# Single-residue swaps in a nanobody designed against Carnobacteriaceae thioredoxin

The target was thioredoxin from Carnobacteriaceae.

Target sequence: MLNRGNYEEDIKEFIEITAEELEEKLASGEEAIVYIGKPVCPYCRKFVPKLDNVRKEQGLTIHYVNSQDTPTNPALQSIRAKMGVALVPSMVTVDGPGRFTNLNIDSSTSEEELIAVLRK

Starting nanobody, numbered sequentially along the chain: QVQLQESGGGLVQAGGSLTLSCAVSGLTFKHYGMGWFRQAPGKEREFVAAIDWSGSTTYYTDSVKGRFTISRDNAKNTVFLQMNSLKPEDTAVYYCAALRPRYGNRPLEPEAYRYWGQGTQVTVSS

This is the structural model for those sequences.
Amino acid sequence: MLNRGNYEEDIKEFIEITAEELEEKLASGEEAIVYIGKPVCPYCRKFVPKLDNVRKEQGLTIHYVNSQDTPTNPALQSIRAKMGVALVPSMVTVDGPGRFTNLNIDSSTSEEELIAVLRK
Amino acid sequence: QVQLQESGGGLVQAGGSLTLSCAVSGLTFKHYGMGWFRQAPGKEREFVAAIDWSGSTTYYTDSVKGRFTISRDNAKNTVFLQMNSLKPEDTAVYYCAALRPRYGNRPLEPEAYRYWGQGTQVTVSS
């Protein structure tokens, strides 16, 4: 079975940001590729090794929002509601001021599918 | 509100050196790969050098390898281009630019860059 330490290793090259920082990027229109997930989620643990492989292969800059505290963090609740992130793992892109796309991926999304949605 | 401001250009004799700087504001600089492009009169803008967000990976066009060095200082929100052994054919307006997150494997393409500076003139006399 998978090693428990894989998540931390798999995300170490992602740039961790807060929900507030994501809101700032959306308001300013700074382009971003954002993974939203949490370490205790088995689906997230299945997903992130694939995402990190794609990051390396494609030379992507990927931001990570840790969703663990959503039940007690109003900023996480607000940005997730705004971007349609009901479940994790999830990915969104910011493409301009107030402009985002929910990529509608899930833990079974293949590396090839990830490359296709991220290069468009 | 995003501003990339190049400096350090000027007139220099062939064989000389210049250091270009690009100060970045209005972006979270440490999250962006950065590149330098140049454009001579009557020519298309061409790739010169790029550096990833961490500073660990650099790219150069063949004609500048061994002569130019790209670097960055994330504490100062600045990317640099050290240009040594300058030649008249290096004469151009030099632009810095911020790499779009989706296009990290295409740093040579101008379309891979979202934000651009206004440019600084480098003139190399023989």

All structures and binding outcomes described here were computed, and none was measured experimentally.

## Design 1: H31N

The main result for H31N was that it weakened the predicted interaction with the target. In CDR1 of the starting binder, H31 lay against target I15 and H63 and hydrogen-bonded to target K25. With asparagine there, the complex could not be modelled reliably. Asparagine can form hydrogen bonds but is shorter and has no ring, so it probably could not serve all these partners. The starting sequence remained the working design.

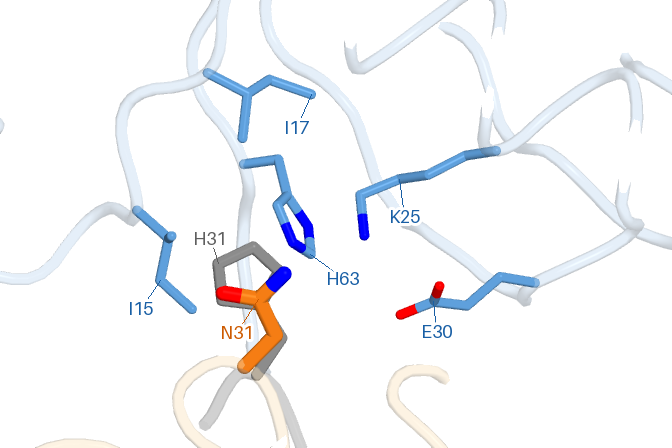
Binder swap H31N near target I15, K25 and H63, with the old side chain in gray, the new one in orange and target residues in blue. Each close-up shows one of several predicted models, with close polar atoms joined by dashes; the discussion ignores those that don't recur across predictions.

## Design 2: P101G

P101G appeared to make the binder less potent than the working design in the prediction. P101, in CDR3, rested on target E31 and on I33, a hydrophobic strand residue. The glycine variant gave no dependable binding arrangement. Glycine removes both the nonpolar ring and its restraint on the backbone, and either loss could have mattered.

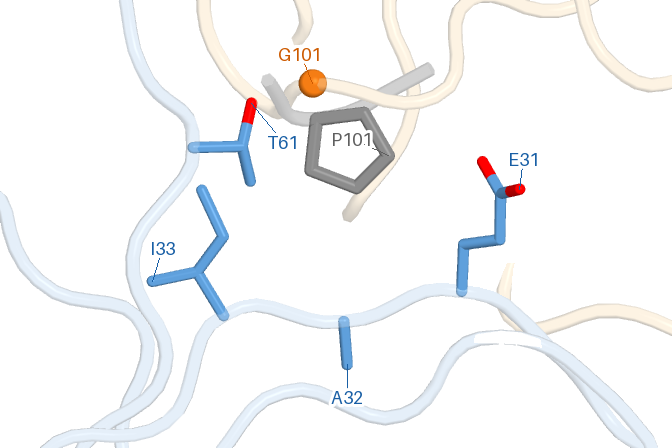
P101G laid onto the earlier design's pose, with target E31, A32, I33 and T61.

## Design 3: N105L

For N105L, predicted binding was weaker than for the working design. CDR3 residue N105 sat against Q58, in a target helix, and the two shared a backbone-to-backbone hydrogen bond. The leucine variant could not be placed on the target with confidence. Leucine retains the backbone groups needed for that bond, which suggested that its nonpolar side chain suited this polar site poorly.

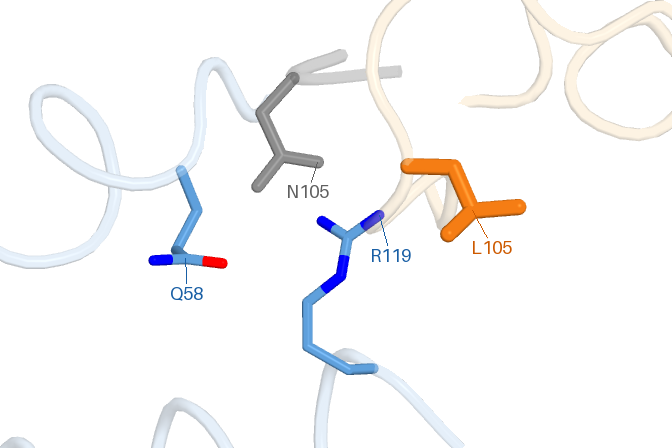
N105L laid onto the earlier design's pose, with target Q58 and R119.

## Design 4: L27F

The key finding for L27F was a stronger predicted interaction. This CDR1 position only grazed target E30, whether it held leucine or phenylalanine, so the contacts did not explain the gain. The larger aromatic side chain may have helped to settle the loop. L27F was carried into the working design.

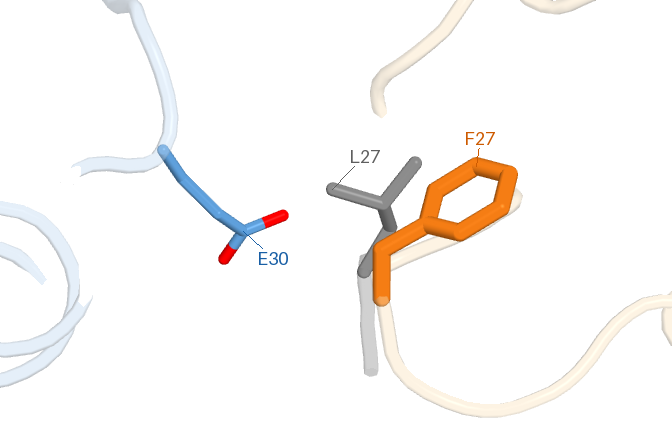
L27F beside target E30.

## Design 5: P101L

P101L was expected to leave the binder less potent than the working design. In addition to lying against target E31 and I33, binder P101 now made a backbone hydrogen bond with target T61. Leucine yielded no reliable model of the complex. Since both leucine and glycine fared worse, proline's particular shape or rigidity seemed more important than hydrophobicity alone.

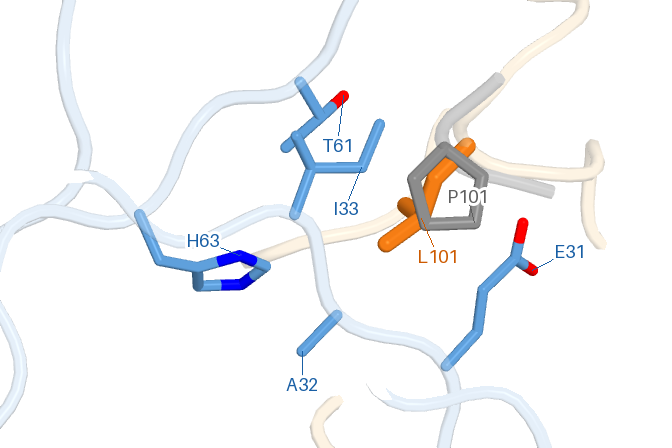
P101L with target E31, A32, I33, T61 and H63.

## Design 6: Y32H

With Y32H, predicted binding improved greatly. In CDR1, Y32 had only brushed target E30 and E31, whereas H32 settled against E30 and hydrogen-bonded to it. The smaller imidazole ring probably placed a donor where the glutamate could reach it.

Elsewhere, binder N105 gained a hydrogen bond to the backbone of target E57. Binder H31 lost a hydrogen bond to target H63, and binder R102 lost its contact with target I33 and its salt bridge with target D95. Y32H joined L27F in the working design.

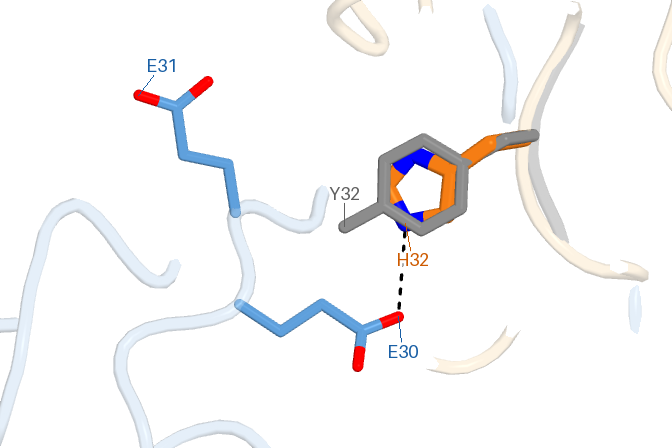
Y32H beside target E30 and E31.

## Design 7: H31N

What stood out about H31N in this background was that it greatly weakened the predicted interaction. Binder H31 still lay against target I15 and H63 and bonded to target K25, and asparagine again left the binding arrangement uncertain. The neighboring histidine at binder position 32 apparently could not compensate.

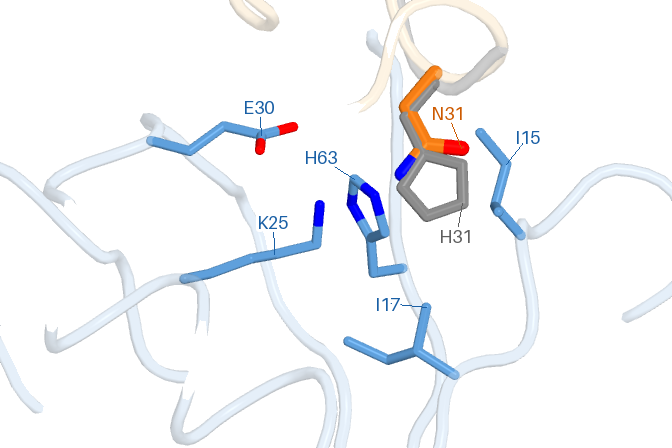
H31N with target I15, I17, K25, E30 and H63.

## Design 8: R100H

R100H was predicted to render the binder far less potent. R100, in CDR3, formed a salt bridge with E31 in a target loop, and the histidine variant had no trustworthy placement on the target. Histidine is shorter than arginine and mostly uncharged at neutral pH, so it was probably a poor partner for this carboxylate.

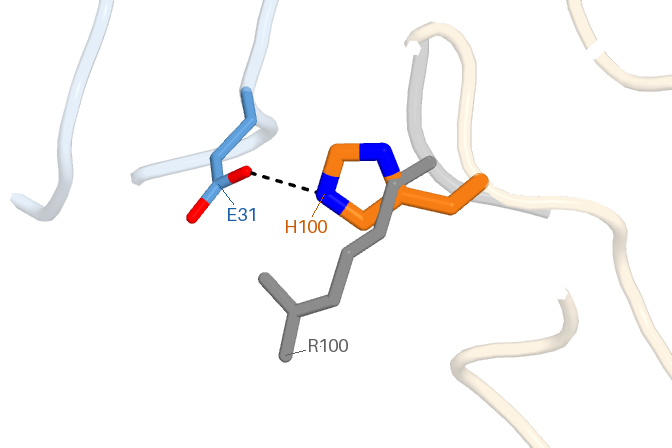
R100H beside target E31.

## Design 9: N105L

For N105L in the updated working design, computed binding was weakened. Binder N105 had hydrogen-bonded to the backbone of target E57 and Q58 and rested against Q58 and G59. L105 kept no consistent contact with the target. Binder G104 also lost its backbone bond with target G59, while binder R102 traded a bond to the backbone of target L118 for a salt bridge with target D95. A larger, nonpolar side chain seemed to unsettle this stretch of CDR3.

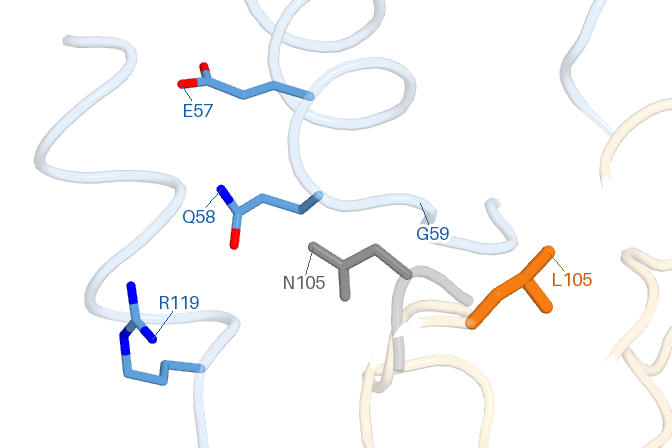
N105L with target E57, Q58, G59 and R119.

## Design 10: R102Y

The central result for R102Y was that it strengthened the predicted interaction. In CDR3, R102 had offered a hydrogen bond to the backbone of target L118. Y102 instead lay against target I33, L118 and the C-terminal K120. Its broad ring plausibly suited the surface formed by these hydrophobic residues and the aliphatic part of the lysine.

Binder Y103 gained a hydrogen bond to the backbone of target K120, while binder N105 lost its bond to the backbone of target Q58. R102Y was kept, so the working design now carried L27F, Y32H and R102Y.

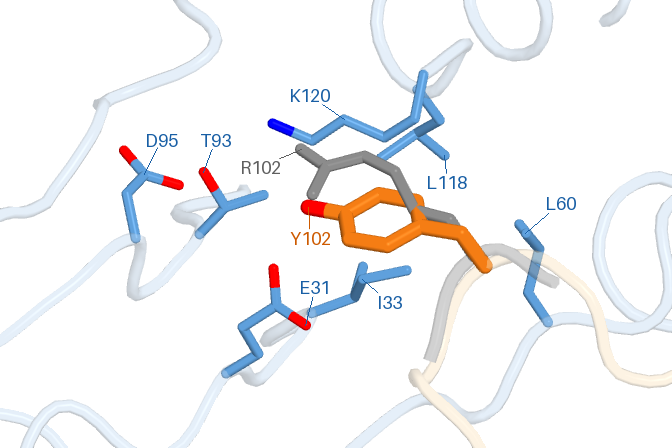
R102Y with target E31, I33, L60, T93, D95, L118 and K120.

## Design 11: R100H

R100H again appeared to make the binder much less potent in the prediction. The salt bridge from binder R100 to target E31 had persisted in the working design, and with histidine no convincing complex emerged. The new contacts at binder position 102 did not seem to relieve the need for this charge pair.

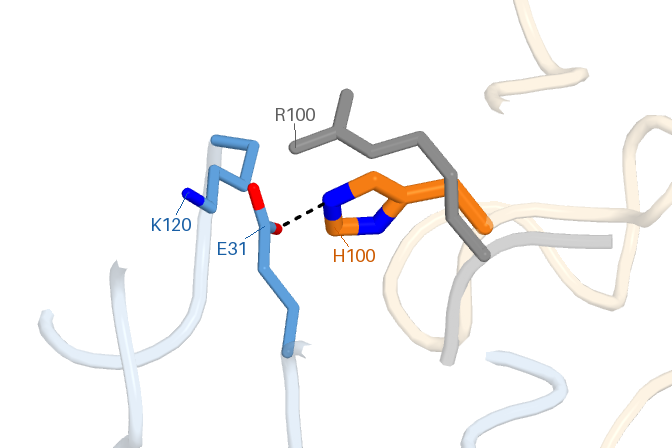
R100H with target E31 and K120.

## Design 12: Y102I

With Y102I, predicted binding fell sharply. Binder I102 kept the contact with target I33 but no longer reached L118 or K120. Binder Y103 lost its bond to the backbone of target K120, although binder N105 gained a backbone bond with target G59. Hydrophobic character alone appeared insufficient, as the short, branched side chain covered less of the patch than tyrosine had.

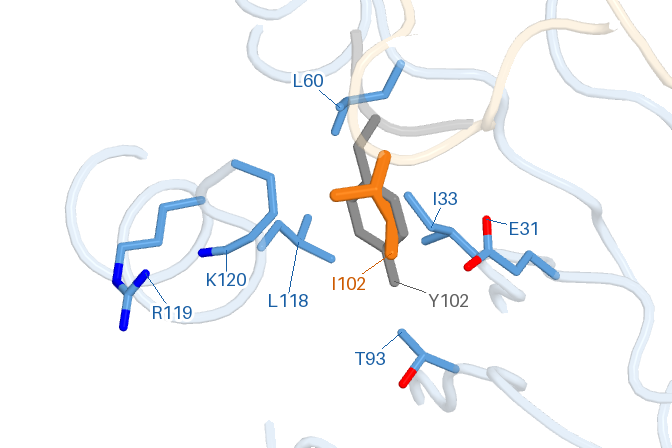
Y102I with target E31, I33, L60, T93, L118, R119 and K120.

## Design 13: Y102D

The notable point about Y102D was that it severely weakened the predicted interaction. Where binder Y102 had spanned target I33, L118 and K120, aspartate gave no reliable bound model. A short, charged side chain would cover little of this largely nonpolar surface, and nearby target E31 and D95 may have repelled it.

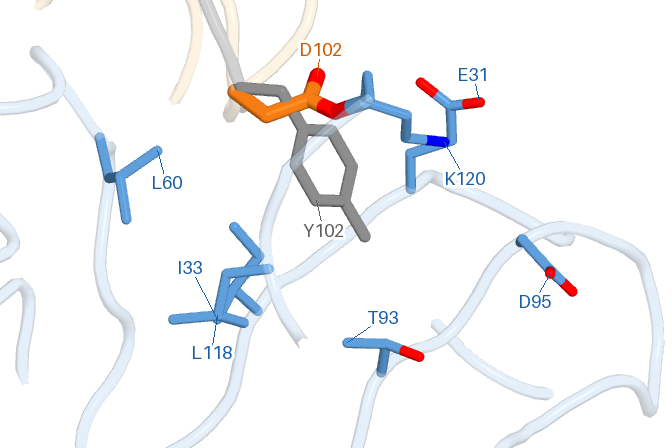
Y102D with target E31, I33, L60, T93, D95, L118 and K120.

## Design 14: G104E

G104E was expected to leave the binder about as potent as the working design. E104, in CDR3, preserved the glycine's backbone hydrogen bond with target G59, and also rested against G59 and hydrogen-bonded to target T61. However, binder Y102 lost contact with target L118, and binder Y103 and N105 lost their bonds to the backbone of target K120 and E57, respectively. The gains and losses may have cancelled, and the swap was not kept.

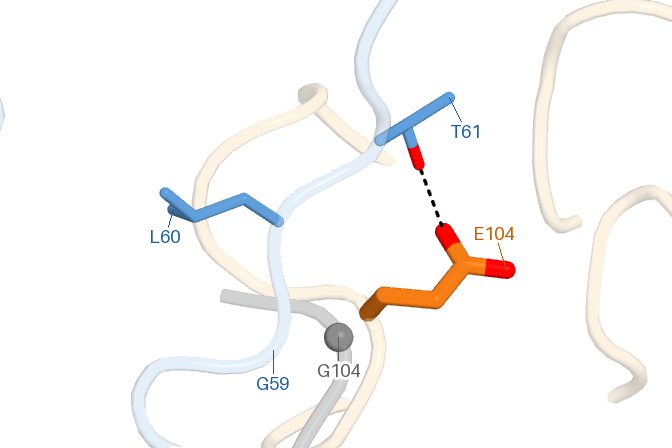
G104E with target G59, L60 and T61.

## Design 15: P101N

For P101N, modelled binding was much weaker. Binder P101 had lain against target E31 and I33 with its backbone bonded to target T61, but the asparagine variant could not be positioned with any certainty. Like glycine and leucine, asparagine lacks the ring that may hold CDR3 in shape, and its polar amide was probably a poor neighbor for I33.

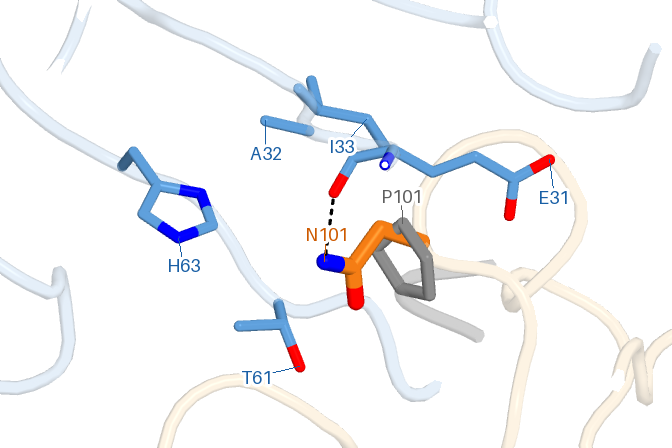
P101N with target E31, A32, I33, T61 and H63.

## Design 16: P101I

The main finding for P101I was a large loss in the predicted interaction. Binder I101 kept the proline's contacts, including the backbone bond with target T61, and added close contact with target A32 and T61. Binder Y102 gained contact with target L60, and binder Y103 gained a backbone bond with target G59.

At the same time, binder H32 lost its hydrogen bond to target E30, binder Y102 left target L118, and binder N105 no longer rested on target Q58. The bulkier residue apparently made local contacts at the expense of the surrounding fit, consistent with a role for proline in positioning the loop.

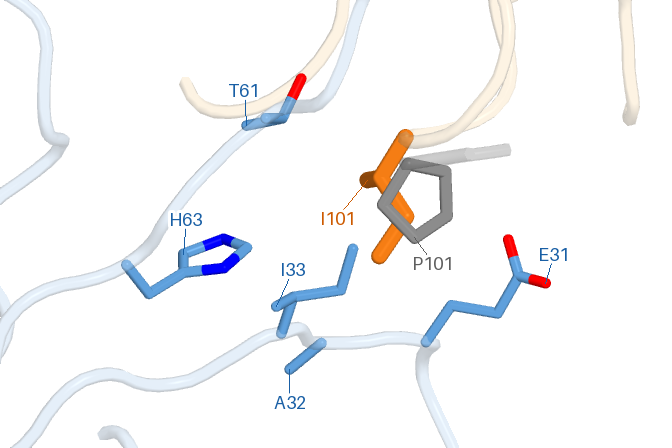
P101I with target E31, A32, I33, T61 and H63.

## Design 17: N105D

N105D appeared to leave the binder's predicted potency about unchanged. Binder N105 had bonded to the backbone of target E57 and rested against Q58 and G59, whereas D105 only skimmed these residues. Binder Y102 left target I33 and K120 to lie against Q58 and hydrogen-bond to it. Binder P101 gained contact with target A32, and binder Y103 lost its bond to the backbone of target K120.

This rearrangement may have offset the losses. Together with the leucine results, it suggested that a small polar residue mattered more here than any particular bond. The working design retained N105.

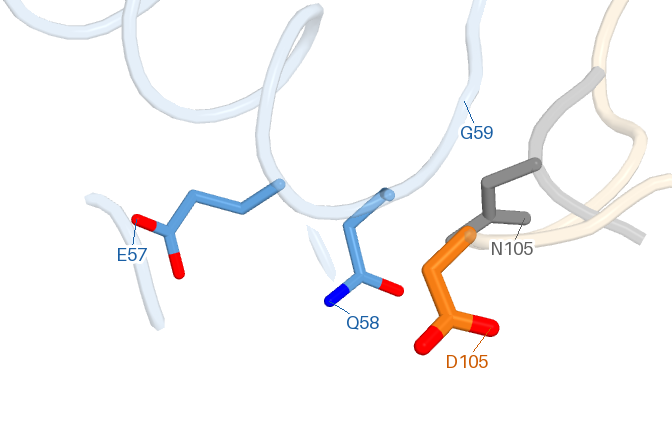
N105D with target E57, Q58 and G59.

## Design 18: R100N

With R100N, predicted binding was greatly weakened. Binder N100 still hydrogen-bonded to target E31, but the salt bridge was gone. Binder P101 also lost contact with target I33, and binder N105 lost its bond to the backbone of target E57. As with histidine, a shorter side chain without a full positive charge seemed unable to replace arginine.

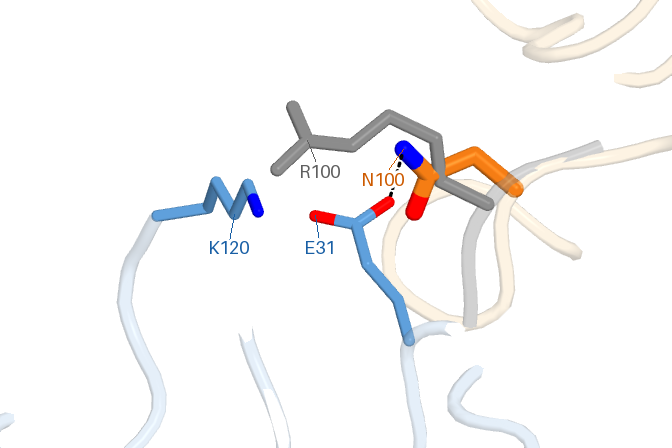
R100N with target E31 and K120.

## Final design

The best design overall carried L27F, Y32H and R102Y. Its predicted binding was far better than that of the starting nanobody, and its interface was modelled with confidence.

Final sequence: QVQLQESGGGLVQAGGSLTLSCAVSGFTFKHHGMGWFRQAPGKEREFVAAIDWSGSTTYYTDSVKGRFTISRDNAKNTVFLQMNSLKPEDTAVYYCAALRPYYGNRPLEPEAYRYWGQGTQVTVSS

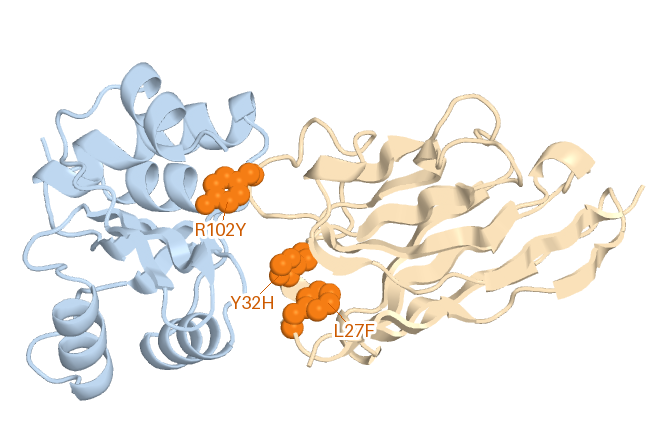
The whole final complex, with the target in pale blue, the binder in pale orange and the side chains that differ from the start as orange spheres.

## What the predictions favored for this target

The predictions favored a binder that engaged the target's acidic E30–E31 loop with hydrogen-bond donors and positive charge. Target E30 took hydrogen bonds from binder T28 and H32, with F27 alongside it in the final model. Target E31 formed salt bridges with binder R100 and R114. Histidine was also preferred at binder position 31, where it met target I15, K25 and H63. Binder W53 lay against I15 as well, although T28, W53 and R114 were never varied.

In CDR3, the models favored proline at 101, against target E31 and I33, and a broad aromatic side chain, tyrosine, at 102 to span target I33, L118 and K120. Binder residues 103 to 105 bonded to the target's backbone at K120, G59 and E57. Position 104 tolerated glutamate without net benefit, and position 105 accepted a small polar residue, either asparagine or aspartate.

The predictions argued against shortening and neutralizing R100, replacing P101, or exchanging H31 for asparagine. They also disfavored a short aliphatic or acidic residue at 102 and leucine at 105. Added contacts at one position did not improve predicted binding when neighboring residues lost theirs.